The target was large ribosomal subunit protein eL27 from Candida albicans: MAKFIKSGKVAIVVRGRYAGKKVVIVKPHDEGTKSHPFPHAIVAGIERAPLKVTKKMDAKKVTKRTKVKPFVKLVNYNHLMPTRYSLDVESFKSAVTSEALEEPSQREEAKKVVKKAFEEKHQAGKNKWFFQKLHF

The starting nanobody, numbered sequentially: QVQLVESGGGVVQPGRSLRLSCAASGFTVYKSWMGWYRQAPGKQRELVASIEPYDDYTNYADSVKGRFTISRDNSKNTMYLQMNSLKPEDTAVYYCAKLQVYRHGAGLYWGQGTQVTVSS

Modelled complex:
Amino acid sequence: MAKFIKSGKVAIVVRGRYAGKKVVIVKPHDEGTKSHPFPHAIVAGIERAPLKVTKKMDAKKVTKRTKVKPFVKLVNYNHLMPTRYSLDVESFKSAVTSEALEEPSQREEAKKVVKKAFEEKHQAGKNKWFFQKLHF
Amino acid sequence: QVQLVESGGGVVQPGRSLRLSCAASGFTVYKSWMGWYRQAPGKQRELVASIEPYDDYTNYADSVKGRFTISRDNSKNTMYLQMNSLKPEDTAVYYCAKLQVYRHGAGLYWGQGTQVTVSS
């Protein structure tokens, strides 16, 4: 069985500002770090979910409906509930780092890279569960 | 009212087994994201095992994989944690938790906890 919290694992945030939002684990820190000496992860998530798309829609409509509002954040393992789902993080993992989160321009760049990656995946019909709203 | 009541904790020798129960009321266990957490003295509470609604997909922490099994009995609205081959490092207060999804968020409901002590 796969590791509980690992890079590419999709999880639900269960506390704080982003409670109820779906995230993907970008960088786990099982032993914490010096600045955050507790188990935590750097995550990328969806603050506002995109609309559904169909294969019959034209490219202009697909682009409009697939816009994503992303976020990047440091989250304590206690505030994550991991799921069965995974999402490939290769295209944005180098931009989403602990250092980037602390520098405003790097943080905004990380969000732009994540936004592009999420929108491409959604437009391609990939990771459908990740882009759906969480239900009861 | 959502309520979660843990039971089944105790003091046992290493290598022995315990089965924890989480009796639930105010919601249907089968339809909920559920989990077992534990908190050792001086440590942060950690997720040990979880079970997804409906199709019983389960996840486990590496430290318990192969030794612990999460399950549920829908007729009793109860979740279980079967803990085999217990080690001293499994000593902790064990909590069951239920994910609650709101229109604008989510959170966990917790039980009161049950103590598990593994000692020689």
């Amino acid at each position: 069985m796969a590791k509980f919290i690992k890079s590419g694992k999709v999880a639900i945030v269960v506390r704080g500002r982003y409670a109820g939002k779906k995230v993907v684990i970008v960088k786990p820190h099982d032993e914490g770090t010096k600045s955050h000496p507790f188990p935590h992860a750097i995550v990328a998530g969806i603050e506002r979910a995109p609309l559904k798309v169909t294969k019959k829609m034209d490219a202009k409509k697909v682009t409009k409906r697939t816009k994503v509002k992303p976020f990047v954040k440091l989250v304590n393992y206690n505030h994550l509930m991991p799921t069965r789902y995974s999402l490939d993080v290769e295209s944005f993992k180098s931009a989403v780092t602990s250092e980037a989160l602390e520098e405003p321009s790097q943080r905004e760049e990380a969000k732009k890279v994540v936004k592009k990656a999420f929108e491409e995946k959604h437009q391609a019909g990939k990771n459908k569960w990740f882009f759906q709203k969480l239900h009861f | 009212q959502v309520q979660l009541v843990e039971s089944g904790g105790g003091v046992v020798q290493p290598g022995r087994s315990l089965r924890l129960s989480c009796a639930a009321s105010g919601f249907t266990v089968y339809k909920s994201w559920m989990g077992w957490y534990r908190q050792a003295p001086g440590k942060q509470r950690e997720l040990v095992a979880s079970i997804e609604p409906y199709d019983d997909y389960t996840n486990y922490a590496d430290s318990v994989k192969g030794r612990f099994t999460i399950s549920r009995d829908n007729s009793k609205n109860t979740m279980y944690l079967q803990m085999n081959s217990l080690k001293p490092e499994d000593t902790a207060v064990y909590y069951c938790a239920k994910l609650q999804v709101y229109r604008h968020g989510a959170g966990l409901y917790w039980g009161q906890g049950t103590q598990v002590t593994v000692s020689s």

All structures and binding outcomes here were computed rather than measured.

The first design made W33Y in CDR1, where Trp33 lay against the target's Ile12, Met81, Thr83 and Trp129. The mutation was expected to leave binding as it was. Tyr33 kept the Met81 contact and hydrogen-bonded to the target's Pro82 backbone, perhaps offsetting the lost packing. The starting nanobody remained the template, the best design so far.

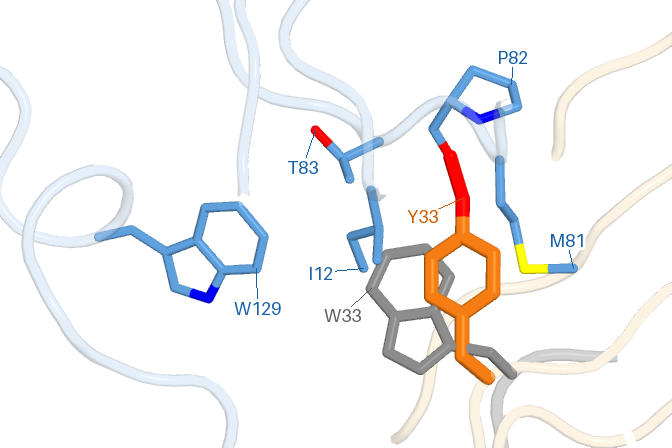
W33Y near target Ile12, Met81, Pro82 and Trp129, with the old side chain gray, the new one orange and target residues blue. Dashes in these pictures mark polar contacts in a single prediction; the text counts only contacts that most of the models share.

Next came E52Q/A106W. In CDR2, Glu52 formed a salt bridge with target Arg84 and hydrogen-bonded to its backbone, while CDR3's Ala106 grazed target Val13, Val14, Ala19 and Gly20. Following these mutations, the target was predicted to be bound far worse than by the template. No reliable pose emerged, so crowding by tryptophan and loss of the salt bridge were only possible explanations.

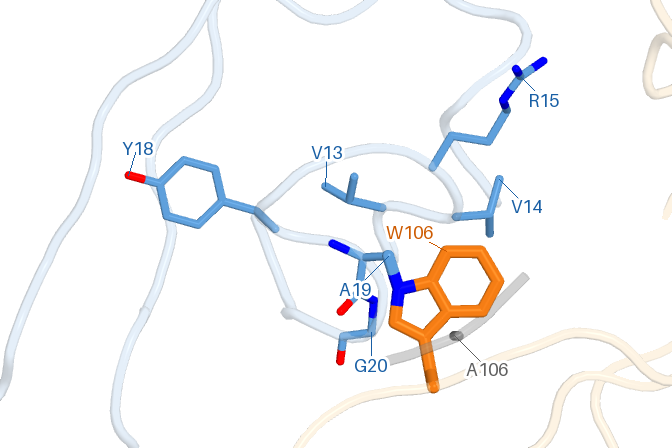
A106W beside the target stretch from Val13 to Gly20.

G107M added a side chain to a CDR3 glycine that brushed target Val14. This design matched the template in predicted binding and was set aside. Met107 hardly engaged Val14 either, suggesting that its extra hydrophobic surface went unused.

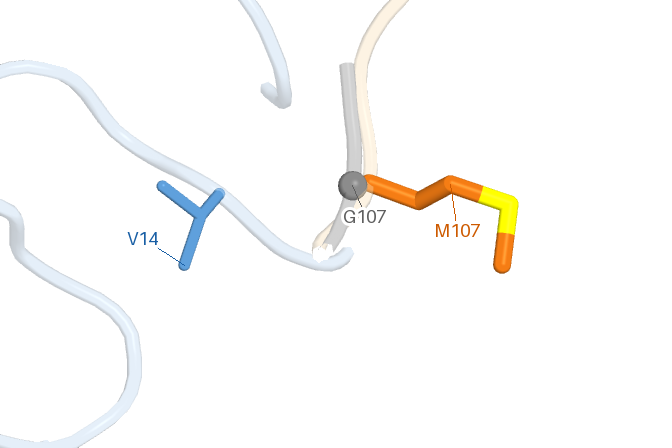
G107M next to target Val14.

A106G removed the methyl group that grazed target Val13, Val14, Ala19 and Gly20. The predicted call was slightly enhanced binding, making this the template. Gly106 stayed in light contact with Val14 and Ala19, and binder Asn59 gained packing on target Pro82. Glycine may have let the loop settle more comfortably against the target.

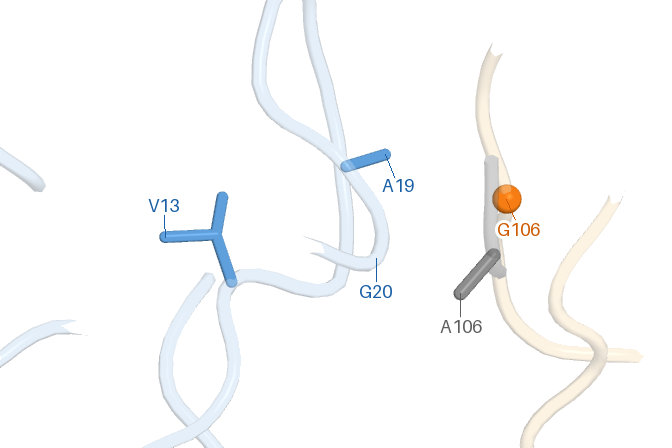
A106G with target Val13, Ala19 and Gly20.

W33P/Q100H replaced the tryptophan covering target Ile12, Met81, Thr83 and Trp129, plus a CDR3 glutamine with no lasting contact. Modelled binding was slightly better than the template's, and both mutations were kept. Pro33 and the binder's Pro53 now met target Phe136, framework Tyr37 and Leu47 reached target Met81, and His100 stayed unengaged. Compact proline may have let its neighbours approach, although binder Glu52 lost its salt bridge and neither mutation was tested alone here.

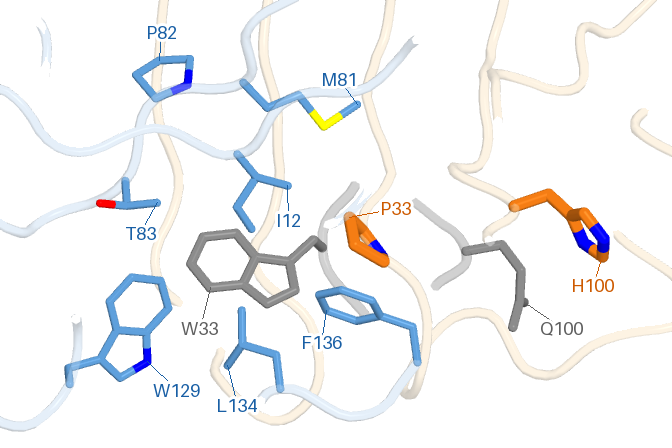
W33P/Q100H with target Ile12, Met81, Trp129 and Phe136.

V101H/L108F changed CDR3, where Val101 skimmed target Ala19, Gly20 and Phe136, and Leu108 rested on target Val14. Computed binding was severely impaired. The binder could not be placed with confidence, leaving no contacts to show whether either ring was too bulky.

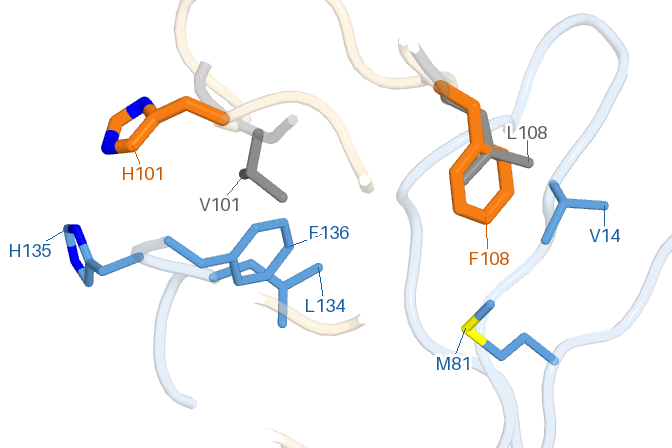
V101H/L108F near target Val14 and Phe136, with the old binder laid onto the new pose.

Y54G removed a CDR2 ring that only just reached target His135. It was expected to leave binding unchanged and was not kept. Gly54 made no persistent contact, and gains elsewhere accompanied losses, so the ring probably contributed little.

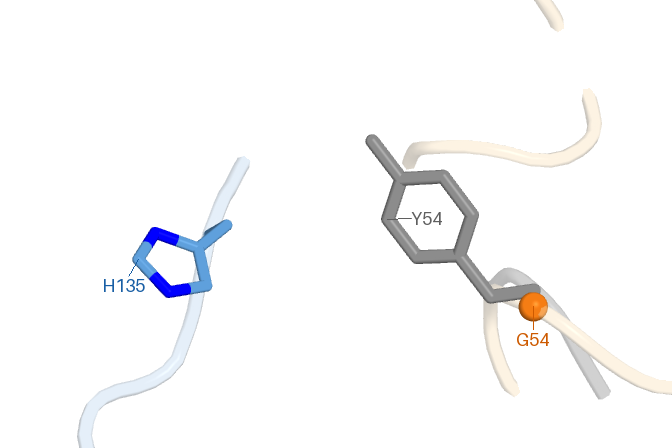
Y54G beside target His135.

E52M/Y102T replaced Glu52, which touched target Thr83 and hydrogen-bonded to the Arg84 backbone, and CDR3's Tyr102, which had no steady partner. The target was predicted to be bound better than by the template, so this design took over. Met52 packed against target Met81 and Thr83, while Thr102 remained free. The binder also gained hydrogen bonds from Tyr37 to the target's Asn78 backbone and from Tyr57 to target Lys9. Methionine plausibly suited this partly nonpolar patch better than a glutamate without its salt bridge, though Y102T may have contributed.

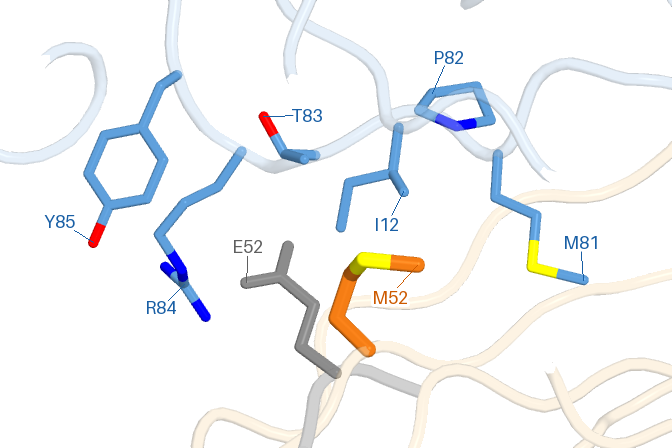
E52M among target Ile12, Met81, Thr83 and Arg84.

G107S revisited the glycine lying lightly against target Val14, Arg15 and Ala19. The binder carrying it equalled the template in modelled binding and was not adopted. Serine made the same glancing contacts and, like methionine earlier, apparently found nothing to grip.

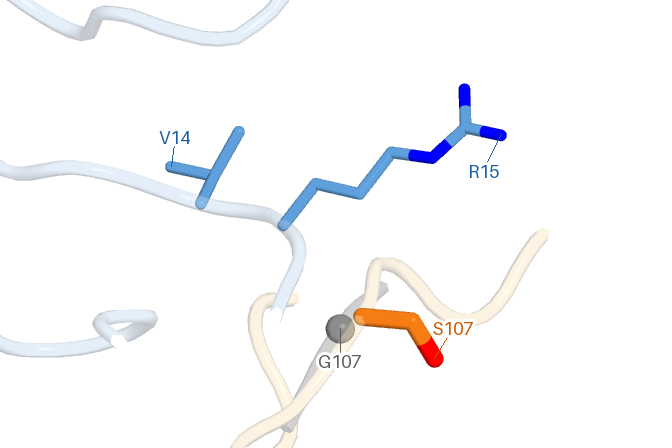
G107S near target Val14 and Arg15.

In L99I/H104D, both in CDR3, the original Leu99 contacted target Val14 and Phe136, and His104 brushed target Arg17. The prediction was no real effect on binding, so the template stood. Ile99 retained both hydrophobic partners. Asp104 remained at the fringe of Arg17, and the opposite charges yielded no salt bridge.

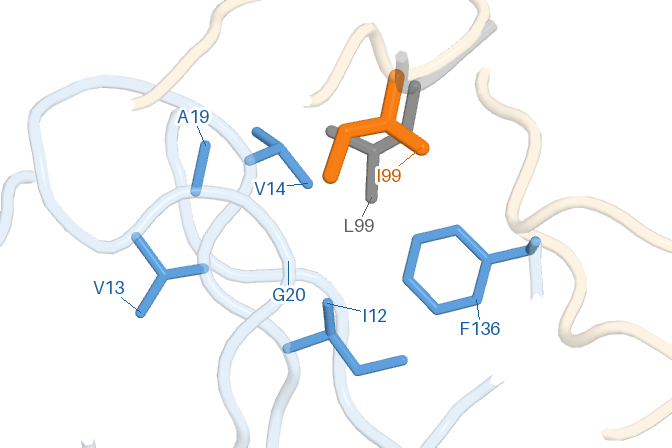
L99I with target Ile12, Val14 and Phe136.

N59E altered a CDR2 asparagine resting on target Phe4 and Pro82. Computed binding was on par with that of the template, which was retained. Glu59 lay against the same residues, suggesting that this contact tolerated extra length and charge.

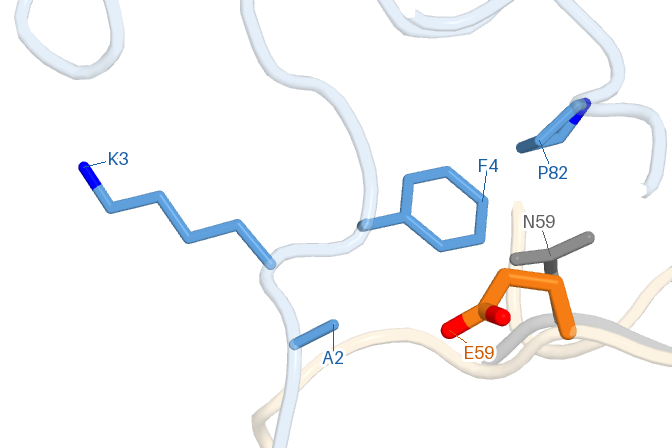
N59E beside target Phe4 and Pro82.

K31V/Y57E changed CDR1's Lys31, which grazed target Phe136, and CDR2's Tyr57, which hydrogen-bonded to target Lys9 and lay along Pro82, Thr83 and Arg84. Predicted binding was impaired. Val31 remained peripheral, while Glu57 kept Thr83 and Arg84 and bonded to the latter's backbone, but lost Lys9 and Pro82. Losing tyrosine's reach and broad face was the likelier cause, though the mutations were not separated.

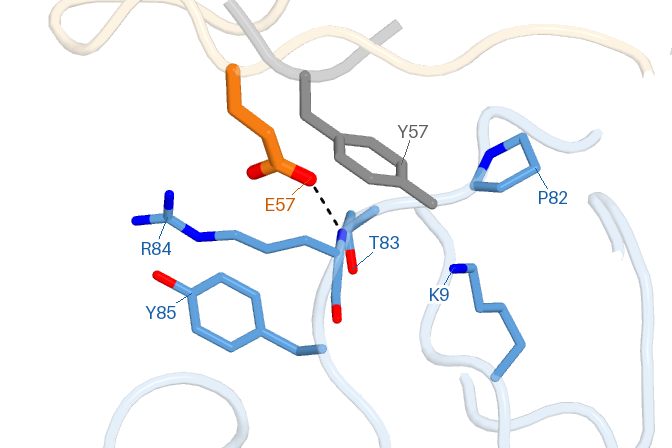
Y57E with target Lys9, Pro82, Thr83 and Arg84.

P33Y put an aromatic ring where proline met target Phe136. It was expected to weaken binding. Tyr33 kept Phe136 and added target Ile12, but binder Met52 came off target Met81 and Thr83, and binder Tyr37 lost its bond to target Asn78. Tyrosine had been an even trade for tryptophan, but compared with proline it seemed to hold neighbouring residues away from the target.

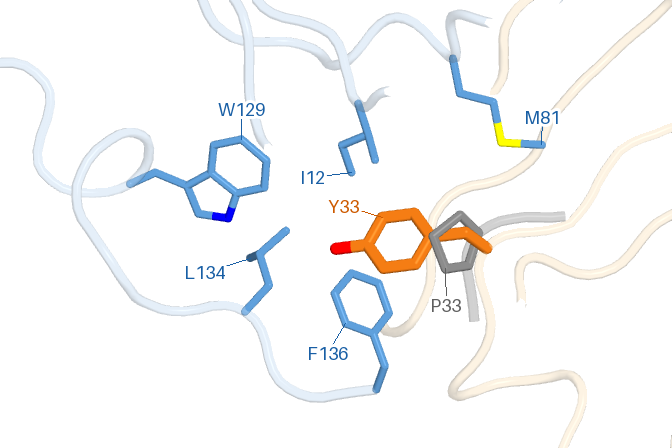
P33Y near target Ile12, Met81 and Phe136.

P33W/G106A restored two starting residues. Pro33 had been touching target Phe136, and Gly106 shared a backbone-to-backbone hydrogen bond with target Gly16. After this reversion, the target was predicted to be bound far worse than by the template. Trp33 recovered its original partners and Ala106 pressed on target Ala19, but the pose shifted, and binder Tyr37 and Leu47 lost their hydrogen bonds to target Asn78. Added bulk at either site or both probably prevented the close fit.

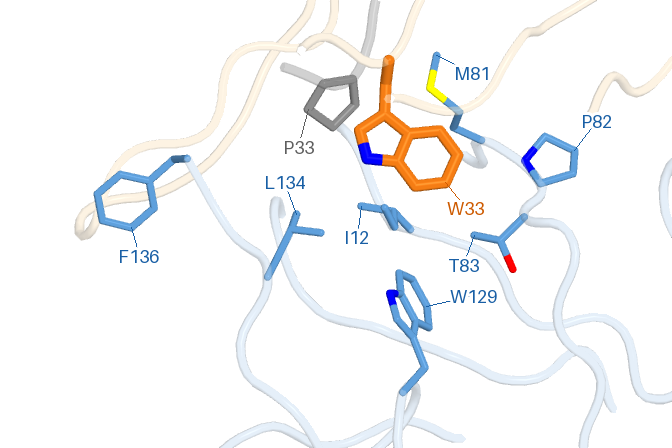
P33W among target Ile12, Met81, Thr83, Trp129 and Phe136.

P33H/Y54P exchanged the proline on target Phe136 and the tyrosine at the edge of target His135. This binder greatly underperformed the template in predicted binding. His33 met target Ile12 instead, Pro54 found no stable partner, and the same framework bonds to target Asn78 disappeared. A larger residue at 33 may again have interfered, or proline may have strained CDR2.

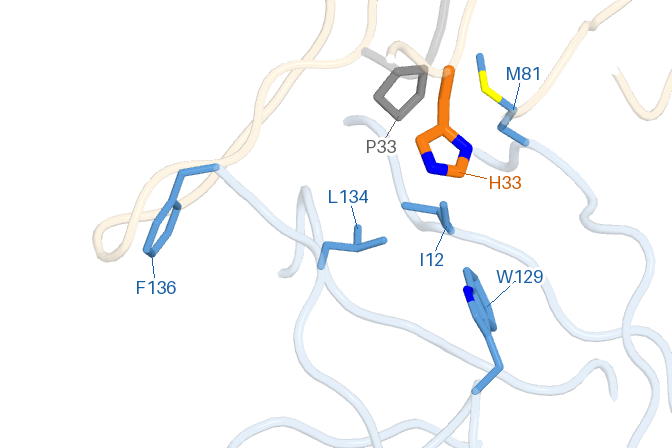
P33H with target Ile12, Trp129 and Phe136.

G35E/V101Y enlarged CDR1's Gly35, which just reached target Met81, and Val101, which skimmed target Ala19, Gly20 and Phe136. The predicted call was sharply reduced binding. Glu35 packed against Met81, and Tyr101 engaged all of valine's neighbours and bonded to the Phe136 backbone. Yet binder Tyr37 and Leu47 again let go of target Asn78. A charge beside methionine, or the added bulk, may have cost more than the new contacts returned.

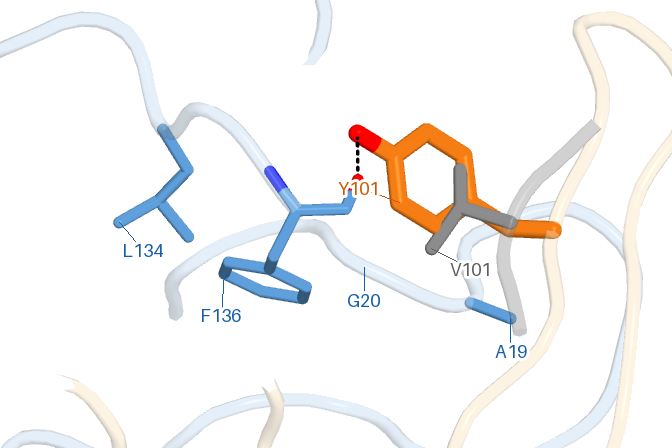
V101Y beside target Ala19, Gly20 and Phe136.

The best design overall carried W33P/E52M/Q100H/Y102T/A106G and was predicted to bind far better than the start, with a confidently modelled interface: QVQLVESGGGVVQPGRSLRLSCAASGFTVYKSPMGWYRQAPGKQRELVASIMPYDDYTNYADSVKGRFTISRDNSKNTMYLQMNSLKPEDTAVYYCAKLHVTRHGGGLYWGQGTQVTVSS

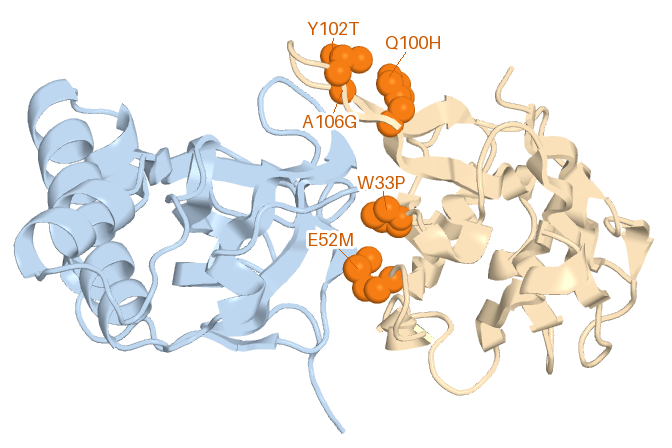
The final complex, with the target pale blue, the binder pale orange and side chains differing from the start as orange spheres.

For this target, the predictions favored hydrophobic packing supported by hydrogen bonds. The binder's Tyr37, Ser50 and Met52 gathered on target Met81, with methionine at 52 apparently preferable to an acid. Binder Tyr57 supplied a ring along target Pro82 to Arg84 and a hydrogen bond to Lys9, while binder Asp55 paired with Arg84's charge. Aliphatic residues at binder positions 99 and 108 covered target Val14, with leucine or isoleucine serving equally at 99.

The predictions also favored compact binder residues, with proline at 33 against target Phe136 and glycine at 106 against target Gly16. Binder positions 54, 59, 104 and 107 each tolerated some change without benefit. The things to avoid were aromatic rings at 33 and, on the less certain evidence of paired mutations, glutamate at 35 or 57 and rings at 101, 106 or 108. New local contacts did not pay off in designs that lost the framework hydrogen bonds from Tyr37 or Leu47 to target Asn78.